Designing a minibinder against a bacterial SnoaL-like domain-containing protein

Target sequence: MLTQEAIKELAIDWYKKLDVHVPMVEVLPLLADAELEMVFPEATVYGYAGFEGWFQRVIRIFFDEVHTVKSVESEISGDKATVKVVVQWEASVWNAPEPFSKRIKCDAFQTWEVKLNDAGKVIISKYIVDGLEYHEGSATL

Starting binder, 72 residues: SRYRRATREELAALMEAARPLLDEMAERKGRPLTESEVRQVVLVVTAGQSDPYAFPYMFEYGKREAERKAAQ

The site is built largely from target loops carrying His21, Phe62 to Asp64, Trp94 and Pro99 to Ser101, flanked by helical Asp19, Val20 and Ile59 to Ile61, and by Arg103 on a strand. The binder's first two helices cover this surface, while its third extends toward target Glu42 and Leu141. All structures and binding effects here are computed, not measured. Each candidate is compared with the parent sequence, the best design so far.

1. R28A+E37T+F59Y. Binder Arg28, in helix 1, forms a salt bridge with target Asp64 and lies against target Arg103. Glu37 in helix 2 has no stable contact, and Phe59 in helix 3 touches target Glu42, Phe62 and Leu141. Of parent and candidate, the parent is by far the better predicted binder. The candidate has no reliable pose. Alanine cannot form the salt bridge, a plausible cause, but the edits are not separated.

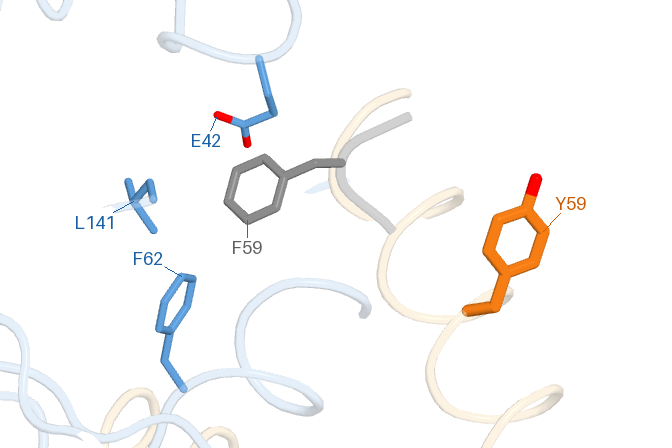
F59Y overlaid on the parent's pose near target Glu42, Phe62 and Leu141, with the old side chain gray, the new one orange and target residues blue. The close-ups each come from a single predicted structure, whose polar contacts are dashed; a bond that most other predictions lack is treated as absent in the text.

2. R28W changes only the arginine paired with target Asp64. The result is a large loss of predicted affinity. Tryptophan still lies against target Arg103, but the salt bridge goes, and binder Pro20 and Leu21 leave target Phe100. Aromatic bulk appears a poor substitute for the charge.

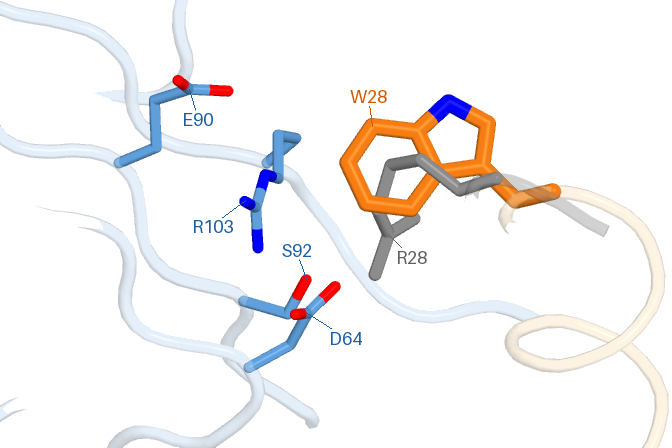
R28W with target Asp64, Glu90, Ser92 and Arg103.

3. M25R+Q49I+M58E. Binder Met25 in helix 1 rests on target Asp64, loop residue Gln49 grazes target Trp94 and Ala96, and Met58 in helix 3 contacts target Arg57 and Ile61. In a word, the prediction is worse. Arg25 adds a salt bridge to target Asp64, but the other two positions lose contact, the pose shifts, and binder Gln40 loses its backbone hydrogen bonds. Those losses may outweigh the new ion pair.

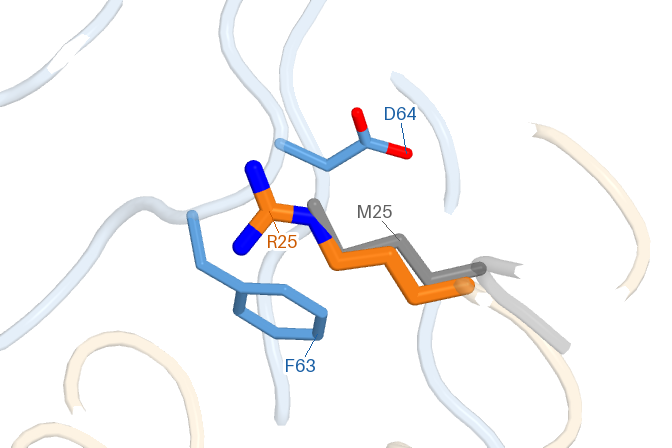
M25R with target Phe63 and Asp64.

4. F59W enlarges the helix 3 ring that touches target Glu42, Phe62 and Leu141. Neither parent nor candidate is clearly the better predicted binder, so the parent stays. Trp59 makes no lasting contact, suggesting that this patch contributes little.

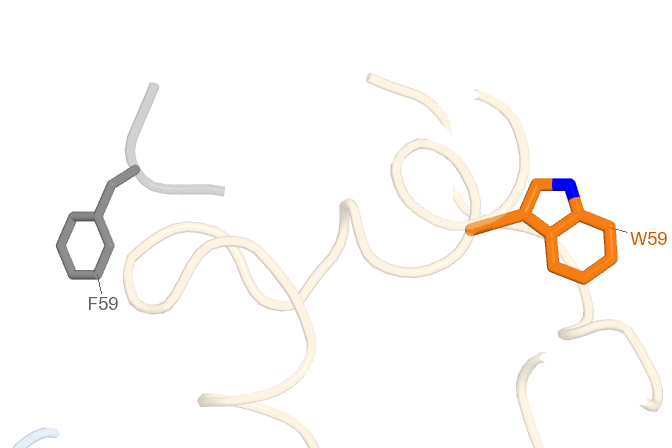
F59W, with the old binder overlaid on the new pose and no target residue close enough to draw.

5. P20H+M25F+P56V. In helix 1, binder Pro20 touches target Phe100 and Met25 touches target Asp64; Pro56 in helix 3 has no regular partner. Predicted affinity rises sharply, and this candidate becomes the parent sequence. In a shifted pose, His20 hydrogen-bonds to the backbone of target Pro99 and packs against that residue and Phe100. Phe25 covers target Phe63 and Asp64, while Val56 stays clear of the target. The new contacts may help, as may removing two prolines from helices, but no edit can take sole credit.

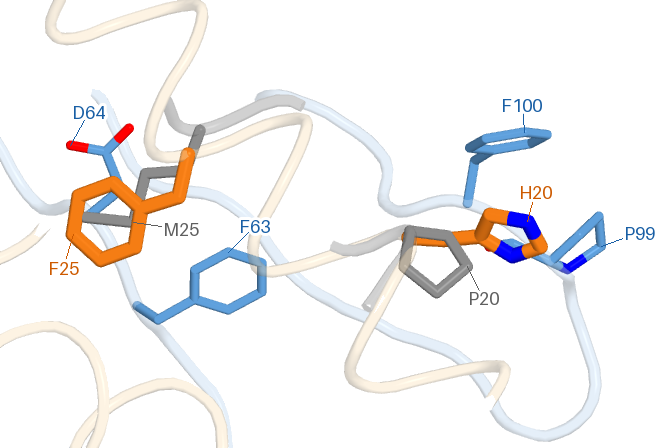
P20H+M25F with target Phe63, Asp64, Pro99 and Phe100.

6. F25S removes the ring lying on target Phe63 and Asp64. The predicted effect is neutral, and Phe25 is kept. Serine only brushes those residues, and binder His20 and Leu21 lose some packing, while binder Gln40 gains contacts with target Asp19 and Phe63. The ring appears dispensable, so it is unlikely to explain the previous gain alone.

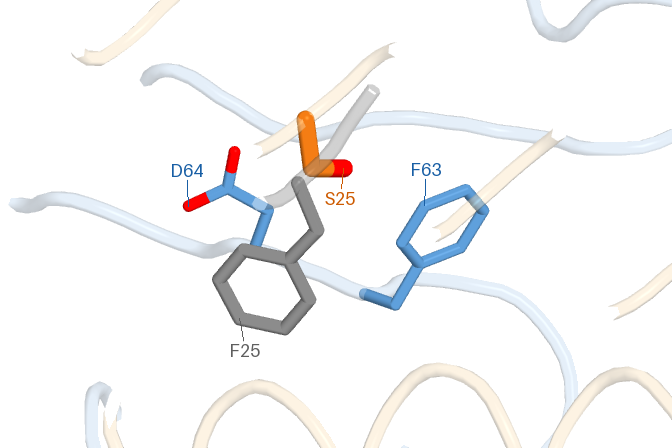
F25S with target Phe63 and Asp64.

7. L21F+F25L+Q40V. Binder Leu21 in helix 1 nestles among target Phe63, Trp94, Phe100 and Ser101, and Phe25 covers target Phe63 and Asp64. Gln40 in helix 2 touches target His21 and hydrogen-bonds to the backbone of target Asp64. The parent is the better predicted binder by a wide margin. No dependable pose emerges. Since position 25 tolerates serine, crowding at 21 or the lost amide at 40 is the likelier cause.

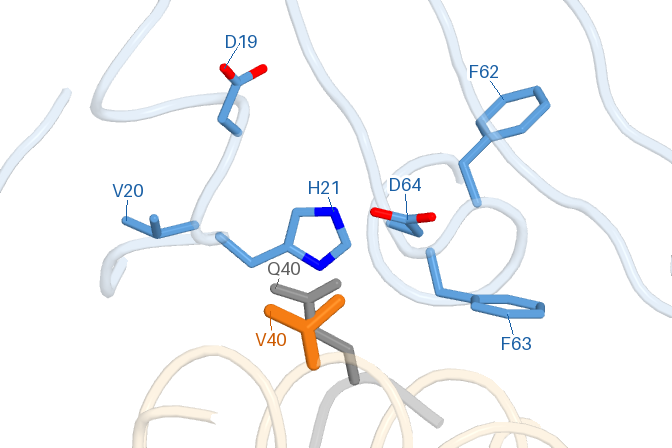
Q40V with target Asp19, Val20, His21 and Phe62 to Asp64.

8. L21F+R28D+V44D. Binder Leu21 sits among the target's aromatic rings, and Arg28 pairs with target Asp64 and hydrogen-bonds to target Ser92. Val44 in helix 2 contacts target Arg60, Ile61, Phe63 and Trp94. Predicted affinity falls steeply, and the complex cannot be modelled with confidence. Asp28 would face a like charge and Asp44 would bury a carboxylate, though their separate costs are unknown.

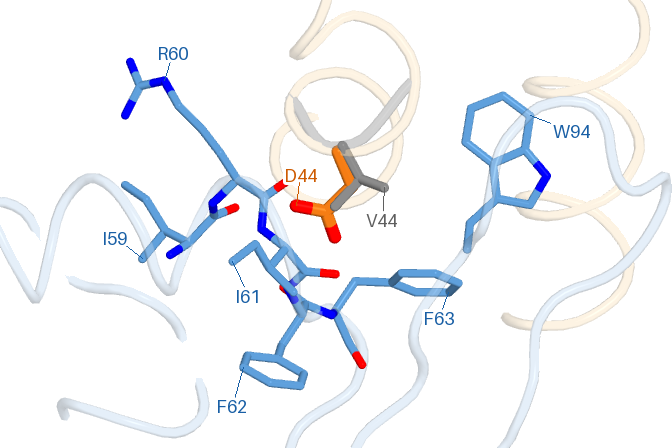
V44D overlaid on the parent's pose, with target Ile59 to Phe63 and Trp94.

9. L21Y+E24H+A47Y. Binder Leu21 fills the aromatic cluster, Glu24 touches target Phe100 and hydrogen-bonds to target Ser101 through both its side chain and backbone, and Ala47 in helix 2 meets target Arg60. In short, the prediction is much worse. The pose is again uncertain. Two bulky tyrosines may not fit, and histidine may not reproduce the carboxylate's hydrogen bonds.

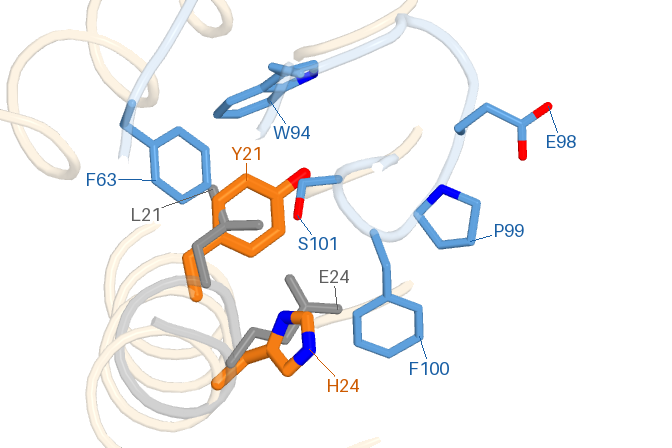
L21Y+E24H with target Phe63, Trp94 and Glu98 to Ser101.

10. A6V alters a binder loop residue that has no consistent target contact. This time the candidate is the better predicted binder, and it becomes the parent sequence. Val6 makes no consistent contact either, so the interface does not explain the gain.

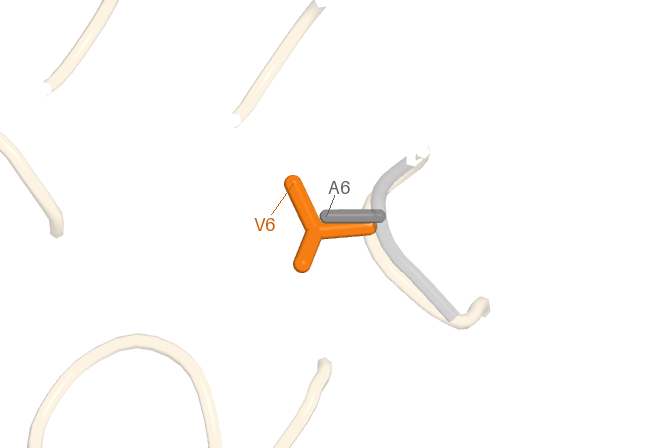
A6V, with no target residue close enough to draw.

11. R28Y replaces the binder arginine that engages target Asp64, Ser92 and Arg103. Predicted affinity drops. Tyrosine keeps the contact with target Arg103 and finds a hydrogen bond to target Glu90, but gives up the other two partners. As with tryptophan, losing the salt bridge probably costs more than is saved by removing a positive charge beside target Arg103.

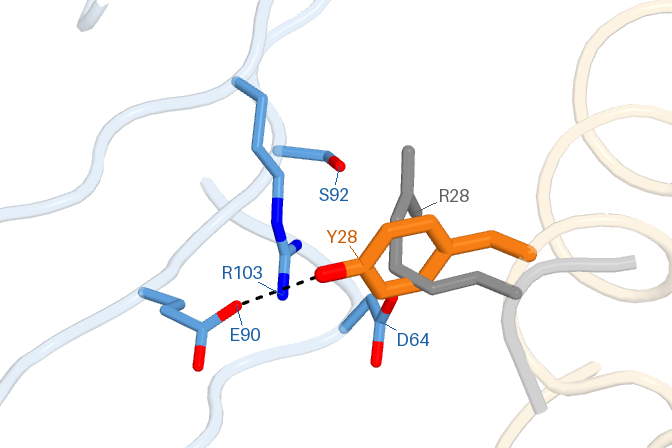
R28Y with target Asp64, Glu90, Ser92 and Arg103.

12. R28V+V41H+V44D. Binder Arg28 supplies the salt bridge, Val41 in helix 2 rests on target Phe63, and Val44 contacts target Arg60, Phe63 and Trp94. Summed up, the prediction is far worse. No trustworthy pose is found, perhaps because the edits both remove an ion pair and put polar groups against a hydrophobic surface.

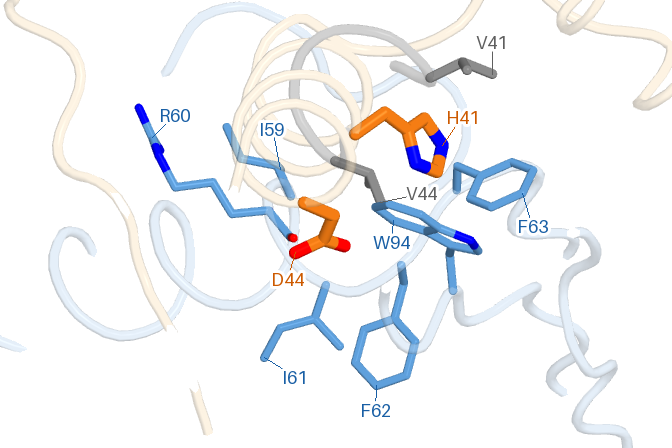
V41H+V44D overlaid on the parent's pose, with target Ile59 to Phe63 and Trp94.

13. E24K+K29F+Q40R. Binder Glu24 holds target Ser101, and Lys29 in helix 1 makes another salt bridge to target Asp64. Gln40 hydrogen-bonds to the backbone of target Asp19, Val20 and Asp64. Of the two sequences, the parent is predicted to bind far better. The candidate lacks a convincing pose, plausibly because three polar anchors change together.

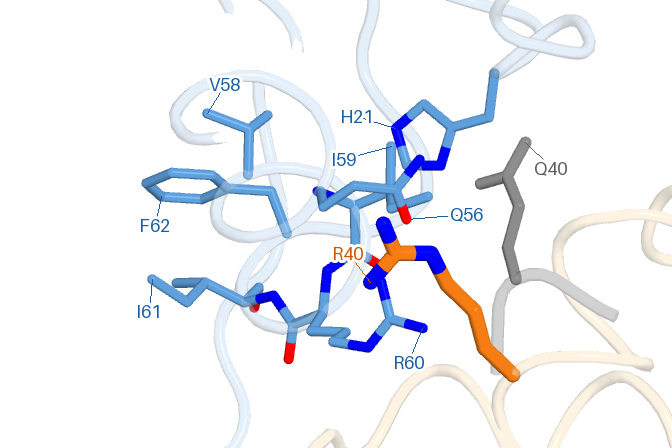
Q40R overlaid on the parent's pose, with target His21, Gln56 and Val58 to Phe62.

14. V44E changes the binder valine lying against target Arg60, Phe63 and Trp94. The outcome is a loss of predicted affinity. Glutamate touches target Ile61, Phe63 and Trp94 and hydrogen-bonds to the last one's backbone, but binder positions 43, 44 and 47 all leave target Arg60. The longer, charged side chain seems to disturb the helix's fit.

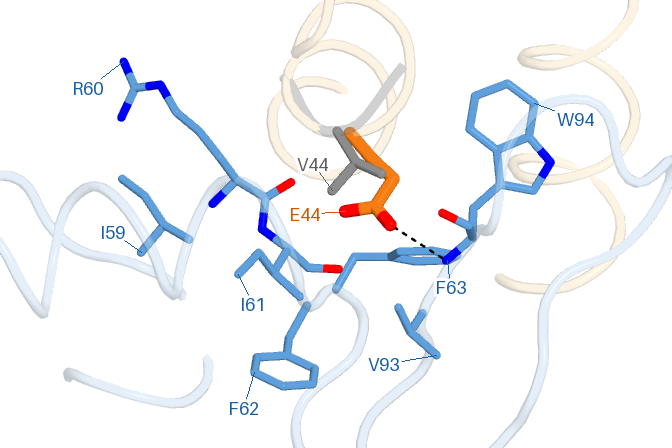
V44E with target Ile59 to Phe63, Val93 and Trp94.

15. L43A trims a helix 2 side chain that contacts target Ile59 and Arg60. The prediction, in a word, is neutral, and Leu43 stays. Alanine hardly reaches either residue, and binder Val44 and Ala47 also lose target Arg60. This edge therefore seems to matter little, and leaving it is probably not the main cost of V44E.

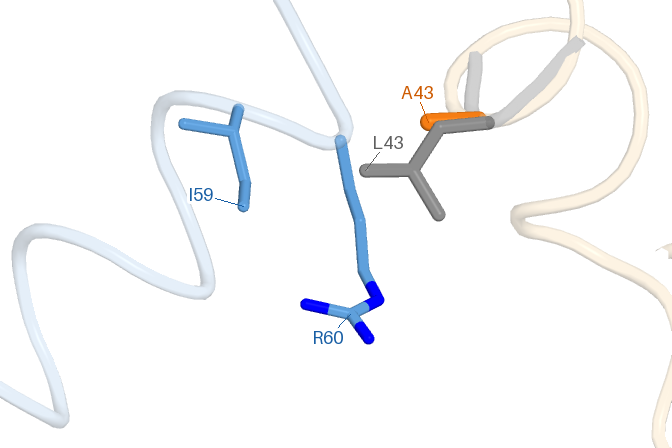
L43A with target Ile59 and Arg60.

16. E24N+R28E+Q40N. Binder Glu24 bonds to target Ser101, Arg28 to target Asp64 and Ser92, and Gln40 to the backbone of target Asp19, Val20 and Asp64. The parent is much the stronger predicted binder. Asn24 only skims target Ser101, and Glu28 puts a negative charge near target Asp64. Asn40 bonds instead to target His21 and the backbone of target Ile59 and Phe62. Shorter reach and repulsion probably combine.

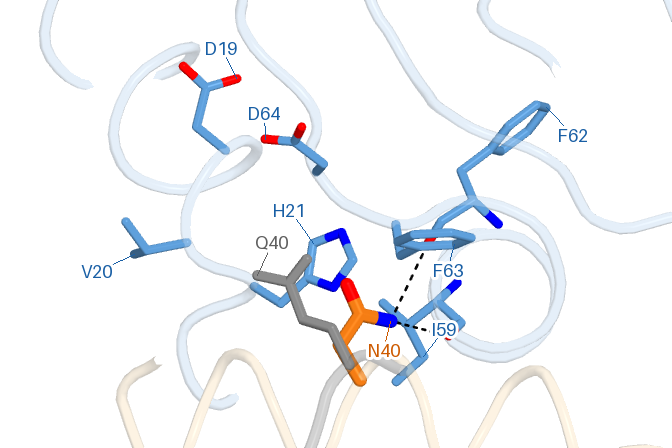
Q40N with target Asp19 to His21, Ile59 and Phe62 to Asp64.

17. V44M lengthens the binder side chain facing target Arg60, Phe63 and Trp94. Predicted affinity declines. Methionine keeps the same partners, so the contacts offer no explanation. Together with V44E, this suggests that compact shape matters here, and that being nonpolar is not enough.

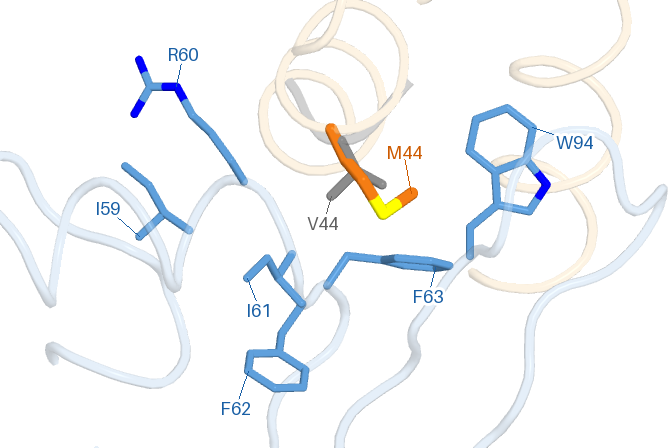
V44M with target Ile59 to Phe63 and Trp94.

18. V41L+V45Y+A47I. Along helix 2, binder Val41 touches target Phe63, Val45 touches target Trp94, and Ala47 touches target Arg60. The prediction is much worse. Each larger residue keeps its partner, and binder Leu14 and Ala17 gain contacts on the target's Trp94 to Pro99 stretch. However, binder Leu21 leaves target Phe63 and binder Val44 leaves target Trp94, so the added bulk may prop the central interface open.

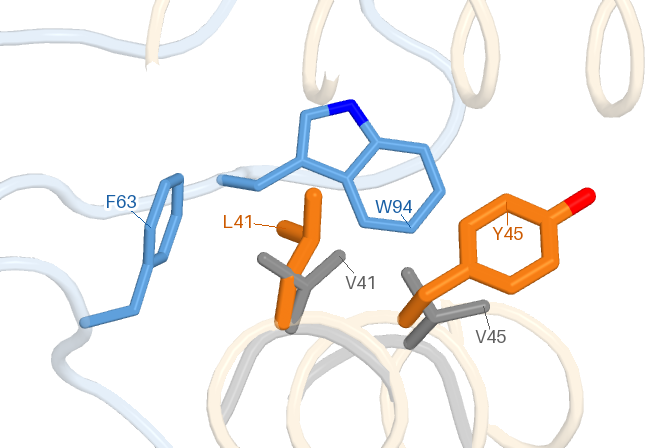
V41L+V45Y with target Phe63 and Trp94.

The best design is candidate 10, carrying A6V+P20H+M25F+P56V. It is predicted to bind far better than the starting design, with a confidently modelled interface.

Final sequence: SRYRRVTREELAALMEAARHLLDEFAERKGRPLTESEVRQVVLVVTAGQSDPYAFVYMFEYGKREAERKAAQ

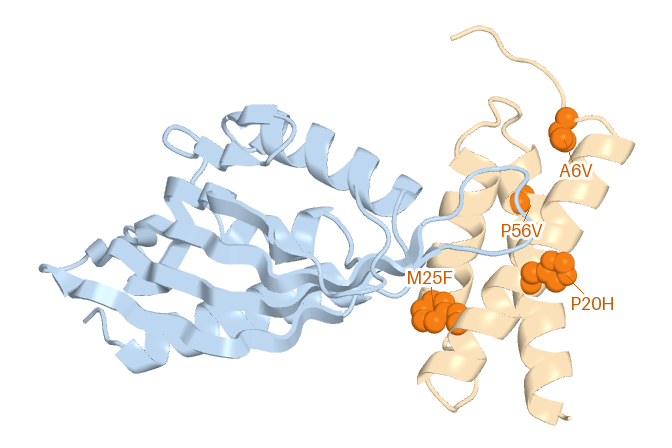
The final complex, with the target pale blue, the binder pale orange and side chains that differ from the start as orange spheres.

The predictions favor compact hydrophobic side chains against target Phe63 and Trp94, with polar anchors around them. Single edits give the clearest support to binder Arg28, paired with target Asp64, and binder Val44, seated against those two rings. Binder Leu21, Val41 and Val45 complete the nonpolar center, while Glu24, Lys29 and Gln40 supply hydrogen bonds and charge pairing, although these were changed only in combinations. His20, reaching the backbone of target Pro99, is worth keeping alongside Val56, as is the unexplained Val6. Binder positions 25, 43 and 59 each tolerate a substitution. The predictions argue against trading away the positive charge at 28, lengthening or charging 44, and enlarging several central side chains at once.